The target was a rhodanese-related sulfurtransferase from Owenweeksia hongkongensis: MFRLTKNKITLKIYNMKKLVYLMFPMLVFMASCGAQSTGDKDVTVAEAREMIKDDKVVIIDVRTPEEYEKGHLEGATLINFFGDDFDQKIAELPKDQEYLVYCHSGNRSGKAVKKMEEAGFTNTHNMTGGWSSWSAEVESKK

The starting binder was a nanobody of 113 residues: QVQLQESGGGLVQAGGSLRLSCAASGNILSNSDVGWYRQAPGKEREFVAAIYSGGDTIYADSVKGRFTISRDNAKNTVYLQMNSLKPEDTAVYYCASFDDGYWGQGTQVTVSS

Backbone model:
């Protein structure tokens, strides 16, 4: 039951309410921009090179062992996204560490970061472009 | 819902060739990293080959030089050409989309002496 007094409308929240000021989230901007910290999950290869200069960043390679053997970021720990034990291995990691997660192109690692976030990780970064862009950048510096 | 379907398996004599196909009901294979795996009776599923969205390929050592993975984006299909087949290649072969974690139903390859 609604009452049309100022205070009661505010308290009642109505369901439709989205209405009035809720939408103010049209201030989308505000809340979404605050949530832009989730948009900081993706980094470019250039940003990743800067991040890993800080040796406290843990690098996770989510590719297959065969991919890892043929070349990988120095210091990367392999946790195969396609492995039957992926979820278990992720669950064993400290959730408050900073992680740089990559695969060949960014797709598997994007999904890996999403799973990590759902498991309570708070500081994970997908390197977009993956090993493909990383290794191509090294080649282009010749 | 996307479904992957392998085809092209069968019985072949050692030294022969087969070409497997992996098709999807959507465009999932056109810009995805796609792999082939195989499983022989009583063994764990093992990696065979993969092709990346950019076209690069990788092979298990046991098949390198004999198997070739390729993609036809227009047909949304990935192929595994298997040459110089050996009895130890006998297995059910599965394709998989690495991006989505979907597996096909598998196709049997049997290589006889």
């Amino acid at each position: 039951m609604f009452r049309l007094t100022k205070n009661k409308i505010t308290l009642k929240i109505y369901n439709m309410k989205k209405l009035v000021y809720l939408m103010f989230p049209m201030l989308v901007f505000m809340a979404s921009c605050g949530a832009q910290s989730t948009g900081d999950k993706d980094v470019t290869v250039a940003e990743a090179r800067e991040m890993i200069k800080d040796d406290k960043v843990v690098i996770i390679d989510v590719r297959t062992p065969e991919e890892y053997e043929k070349g990988h970021l120095e210091g990367a720990t392999l946790i195969n996204f396609f492995g039957d034990d992926f979820d278990q291995k992720i669950a064993e990691l400290p959730k408050d560490q900073e992680y740089l997660v990559y695969c060949h192109s960014g797709n598997r690692s994007g999904k890996a970061v999403k799973k990590m976030e759902e498991a309570g990780f708070t500081n994970t970064h997908n390197m977009t472009g993956g090993w493909s862009s990383w290794s191509a950048e090294v080649e282009s510096k010749k | 819902q996307v479904q992957l379907q392998e085809s092209g398996g069968g019985l072949v004599q050692a030294g022969g060739s087969l070409r497997l196909s992996c098709a999807a009901s959507g465009n999932i294979l056109s810009n995805s990293d796609v792999g082939w795996y195989r499983q022989a009776p009583g063994k764990e599923r093992e990696f065979v080959a993969a092709i990346y969205s950019g076209g690069d390929t990788i092979y298990a050592d046991s098949v390198k030089g004999r198997f070739t993975i390729s993609r036809d984006n227009a047909k949304n299909t990935v192929y595994l050409q298997m040459n110089s087949l050996k009895p130890e290649d006998t297995a059910v072969y599965y394709c998989a989309s690495f991006d989505d974690g979907y597996w096909g139903q598998g196709t049997q390859v049997t290589v006889s002496s």

Residues are numbered sequentially along each chain, without an antibody numbering scheme. All structures and effects described here came from computation, and none from experiment.

The site combined helices and loops. At one end, the binder's CDR2 residues Y52 and I58 and framework residue F47 lay against the target's E66, E67, K70 and H104. At the other, CDR3 and framework residue W103 covered the target's F82, with CDR3 also reaching N107, R108 and K111. In CDR1, the binder's D33 formed a salt bridge with the target's R108. The starting design served as the first lead, and each mutant was made from the lead of the moment.

The first mutant was F98->N + D99->E, both in CDR3. The binder's F98 had rested on the target's F82 and R108, while D99 hydrogen-bonded to N107 and, through its backbone, to K111. Under these replacements, predicted binding was far worse, and no reliable complex emerged. A small polar amide is a poor substitute for a ring lying against phenylalanine, but the longer acid at 99 could also have been responsible.

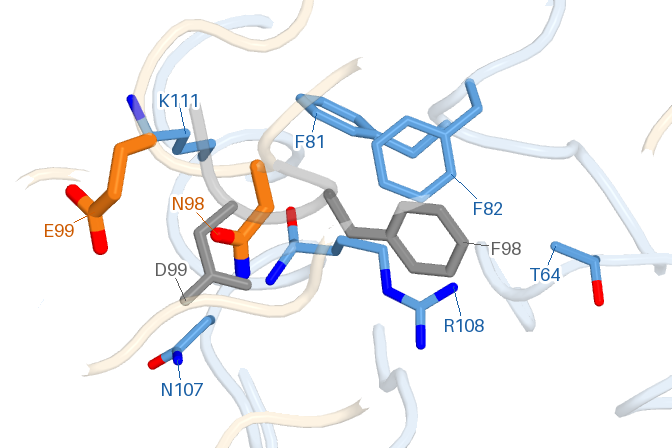
F98->N + D99->E near the target's F82, N107, R108 and K111, with old side chains in gray, new ones in orange and target residues in blue. Dashes in these pictures mark polar contacts in a single prediction; the description keeps to bonds found in a majority of the models.

Y52->P replaced the CDR2 tyrosine that lay against the target's E67 and H104 and hydrogen-bonded to E67. Predicted affinity was greatly diminished versus the current lead, and the binder could not be placed with confidence. Proline removes both ring and hydroxyl and constrains the backbone, any of which might have mattered.

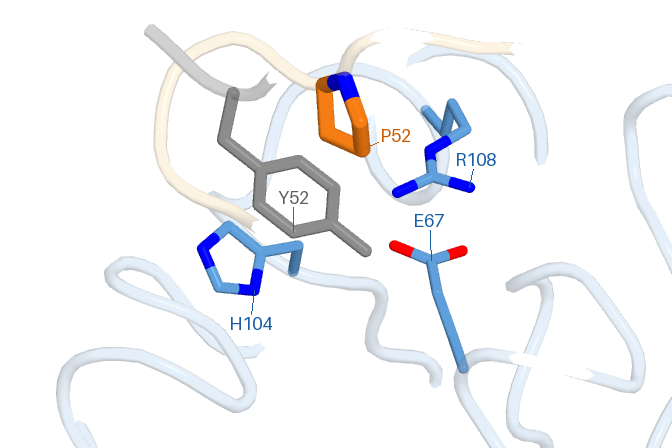
Y52->P beside the target's E67, H104 and R108.

Y52->K + F98->L exchanged two aromatic residues, the first in contact with the target's E67 and H104, the second with F82 and R108. Carrying this pair, the binder was predicted to be severely impaired, with no dependable binding arrangement. Lysine might in principle pair with E67, but it lacks a flat face and would bring positive charge near R108. The two effects could not be separated.

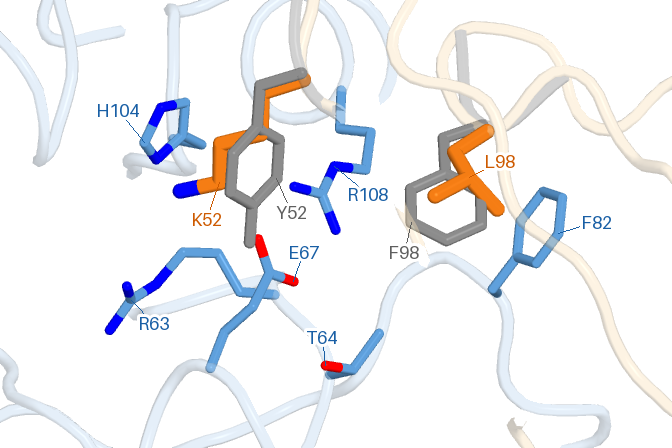
Y52->K + F98->L, laid onto the lead's pose, with the target's E67, F82, H104 and R108.

F98->V changed only the ring that rested on the target's F82 and R108. This variant, set against the current lead, was a weaker binder in the prediction, and its position on the target was uncertain. Valine is hydrophobic but short, and probably could not span the space the ring had filled.

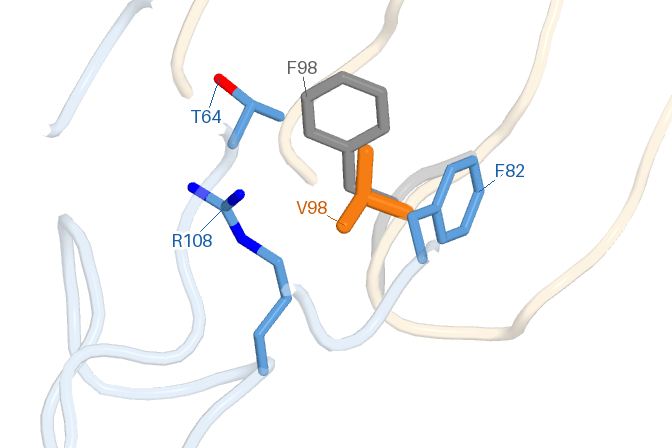
F98->V, laid onto the lead's pose, near the target's T64, F82 and R108.

D99->P altered the CDR3 residue whose side chain bonded to the target's N107 and whose backbone bonded to K111. In comparison to the current lead, the mutant showed a large loss of computed affinity and had no convincing pose. Proline has neither a carboxylate nor a backbone NH, and its rigidity may also have distorted the loop.

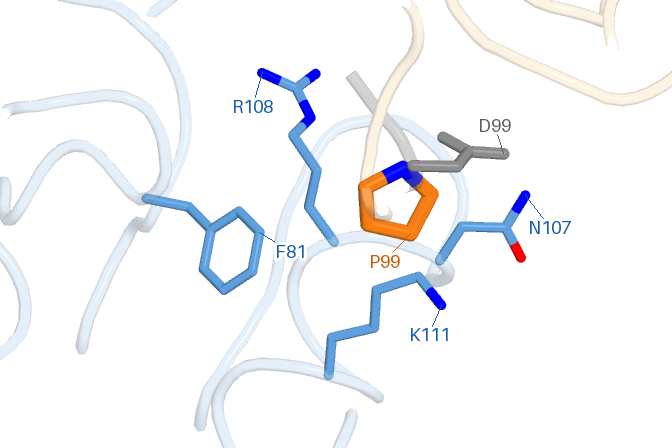
D99->P, laid onto the lead's pose, near the target's N107, R108 and K111.

G101->K put a long side chain on a CDR3 glycine that had only grazed the target's F82. The replacement greatly improved predicted binding, and the mutant became the current lead. K101 lay along the target's F81 and F82 and hydrogen-bonded to the backbone of F81. Lysine's hydrocarbon stem can cover aromatic surface while its amine donates a hydrogen bond, which apparently outweighed the like charge of the target's nearby K115.

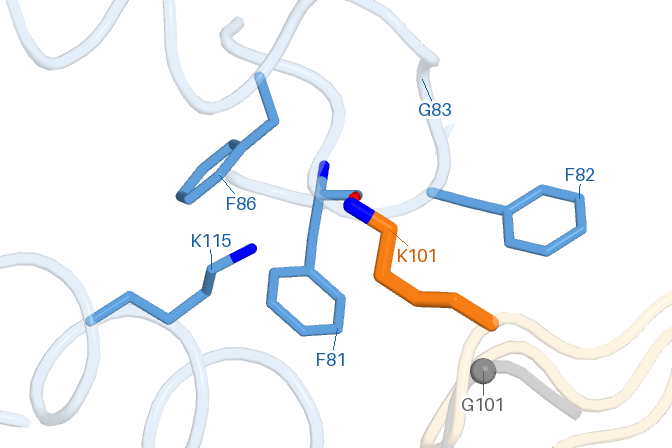
G101->K among the target's F81, F82, G83 and K115.

F98->I was made on this new lead, in which F98 touched the target's T64 as well as F82 and R108. Under this replacement, predicted binding was essentially unaffected, and the lead was kept. I98 held on to F82 and R108 but missed T64, while the binder's D99 gained a salt bridge with R108 and K101 a hydrogen bond to the target's G83 backbone. A ring was thus not essential here. Isoleucine may have fared better than valine through its extra carbon, or through the support of K101.

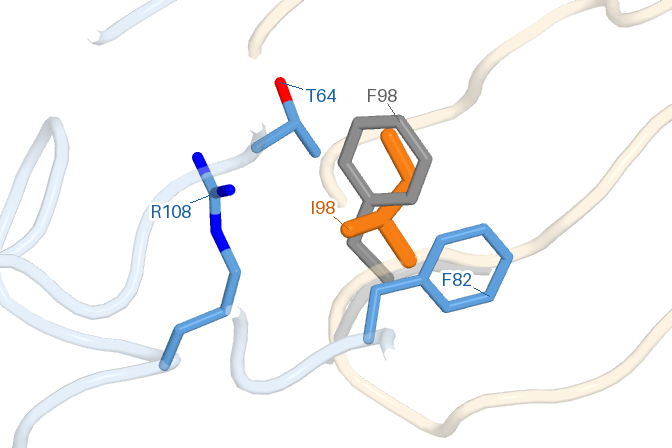
F98->I facing the target's T64, F82 and R108.

Y52->F + F98->D removed the hydroxyl from the tyrosine bonded to the target's E67, and put an acid in place of the ring on T64, F82 and R108. Computed affinity fell far below that of the current lead, and no trustworthy complex was found. Aspartate could in principle pair with R108, but burying a charge against F82 is costly. This mutant alone could not show which replacement was responsible.

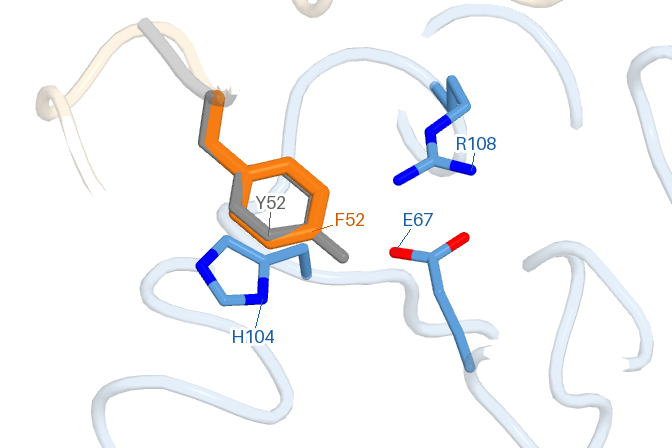
Y52->F, one of the two replacements, laid onto the lead's pose near the target's E67, H104 and R108.

Y52->W + F98->L enlarged the ring against the target's E67 and H104 and shrank the side chain against T64, F82 and R108. Carrying both, the binder was about unchanged in predicted binding, so the lead stood. W52 made no hydrogen bond to E67 but extended its packing to R108, whereas L98 kept only F82. The binder's N31 and S53 gained hydrogen bonds to the target's N107, and its D56 settled against H104. Gains around CDR1 and CDR2 may have offset the thinner contact at 98.

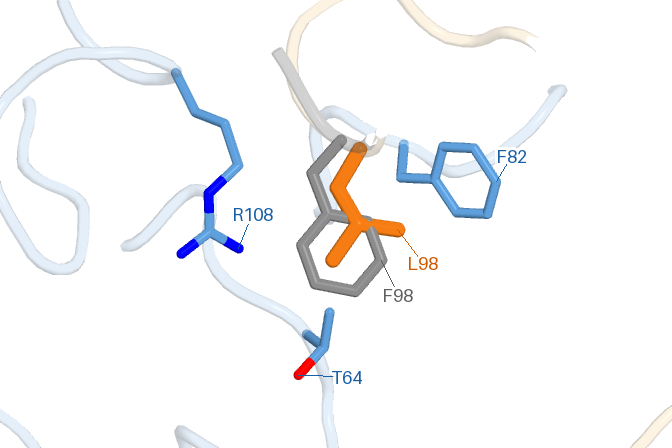
F98->L, one of the two replacements, near the target's T64, F82 and R108.

D99->Y changed a residue whose contact in the current lead was a backbone hydrogen bond to the target's K111. The variant was predicted to be a far weaker binder, without a credible pose. Tyrosine could in principle make the same backbone bond, so that contact did not explain the result. A small acid may simply suit the positive surroundings of R108 and K111 better than a bulky ring.

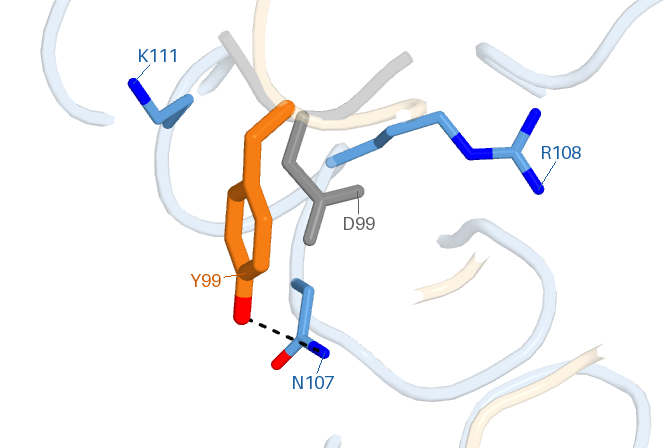
D99->Y near the target's N107, R108 and K111.

Y52->F, now alone, removed the hydroxyl from the CDR2 ring that touched the target's E67 and H104 and bonded to E67. In comparison to the current lead, the mutant showed a gain in predicted affinity, and it took over as lead. F52 still lay against both residues. The binder's S53 gained a hydrogen bond to the target's S105, D33 packed against R108 and I58 reached E66, although the binder's Y37 lost touch with F82. The ring evidently mattered more than its hydroxyl, whose removal may have let neighboring residues settle closer. The result also pointed to F98->D as the cause of the earlier loss with Y52->F + F98->D.

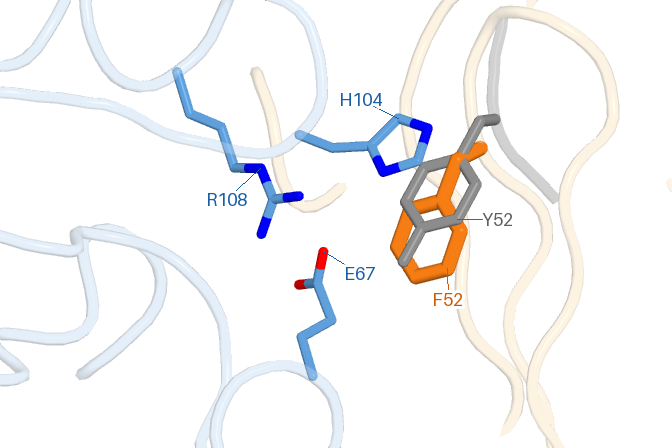
Y52->F beside the target's E67, H104 and R108.

K101->D reversed the charge of the lysine that covered the target's F81 and F82, bonded to the backbones of F81 and G83, and sat near K115. It sharply impaired predicted binding and left the pose unresolved. Although aspartate would remove the repulsion with K115, it is probably too short to cover the rings and cannot donate hydrogen bonds to backbone carbonyls.

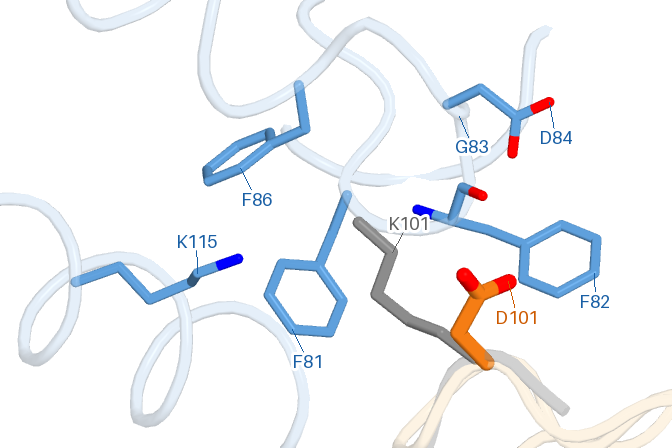
K101->D, laid onto the lead's pose, near the target's F81, F82, G83, D84 and K115.

I58->W + D99->Q combined changes in CDR2 and CDR3. In the current lead, I58 touched the target's E66, E67 and K70, and D99 had a salt bridge with R108 besides its backbone bond to K111. Under this pair, predicted binding was far worse. W58 touched only E67, and Q99 scarcely reached K111. The binder's D33 and F98 lost their packing against R108 and T64 respectively, though its D61 gained a salt bridge with K70. Excess bulk at 58, lost charge at 99, or both may have shifted the binder.

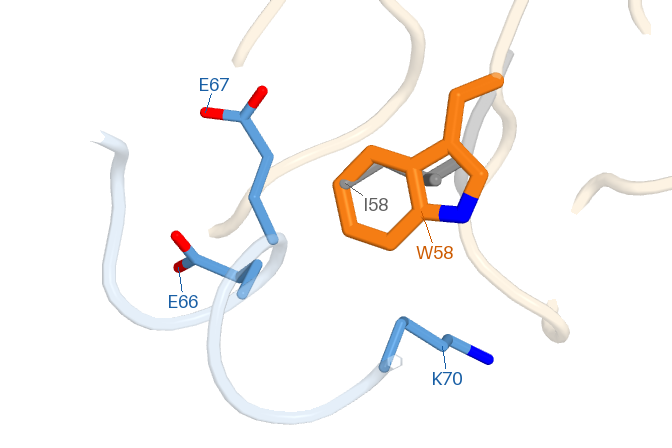
I58->W, one of the two replacements, beside the target's E66, E67 and K70.

S97->F enlarged a CDR3 serine that had only brushed the target's F82. Modelled affinity was greatly diminished versus the current lead. F97 made hardly any contact either, while the binder's D99 lost its bonds to the target's R108 and K111. The ring probably disturbed the loop without supplying useful surface.

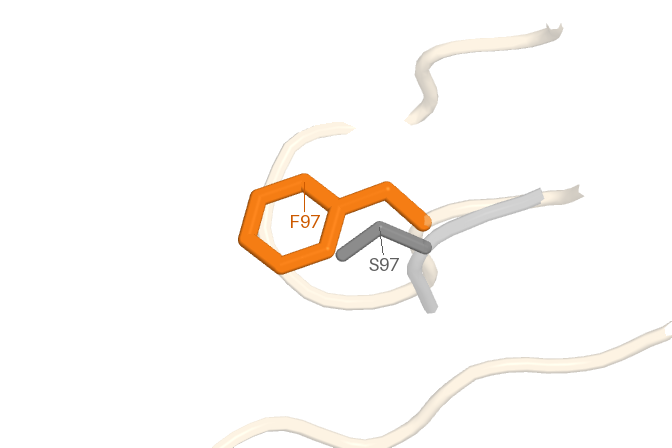
S97->F, with no target residue close enough to be drawn.

I58->M + F98->W changed the side chain against the target's E66, E67 and K70 and the ring against T64, F82 and R108. Carrying this pair, the binder was improved in predicted binding and became the lead. M58 kept the same partners, and W98 added E67 to those of phenylalanine, although the binder's D99 lost its salt bridge with R108. The broader ring may have filled the site more fully, and flexible methionine may have fitted better, but neither was tested alone.

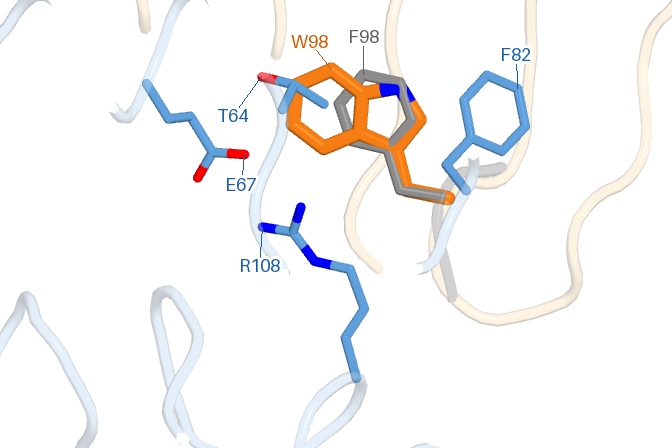
F98->W, one of the two replacements, among the target's T64, E67, F82 and R108.

The best design overall therefore carried Y52->F + I58->M + F98->W + G101->K. It had a confidently modelled interface and was predicted to bind far better than the start: QVQLQESGGGLVQAGGSLRLSCAASGNILSNSDVGWYRQAPGKEREFVAAIFSGGDTMYADSVKGRFTISRDNAKNTVYLQMNSLKPEDTAVYYCASWDDKYWGQGTQVTVSS

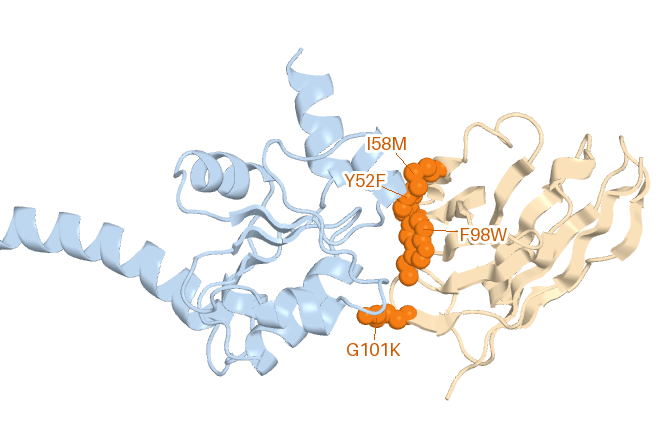
The whole final complex, with the target in pale blue, the binder in pale orange and the side chains that differ from the start as orange spheres.

The predictions favored a binder that covered the target's F82 and the surface around E67, H104 and R108 with well-fitted nonpolar side chains. Binder position 98 called for a sizable hydrophobic residue, with tryptophan in the best design and valine or polar residues disfavored. Position 52 suited an aromatic ring, preferably phenylalanine, and needed no hydrogen bond to E67. Position 58 accepted isoleucine or methionine. The largest single gain came from lysine at 101, which reached the target's F81, F82 and G83.

Around this core, the best model paired the binder's D33 with the target's R108 and its D100 with K111, though neither acid was varied. Aspartate was best left at 99, since every mutant that replaced it fared far worse, even though its salt bridge appeared dispensable. The predictions also argued against proline at 52, a bulky ring at 97, and an acid at 98 or 101, however inviting the target's nearby positive charges looked.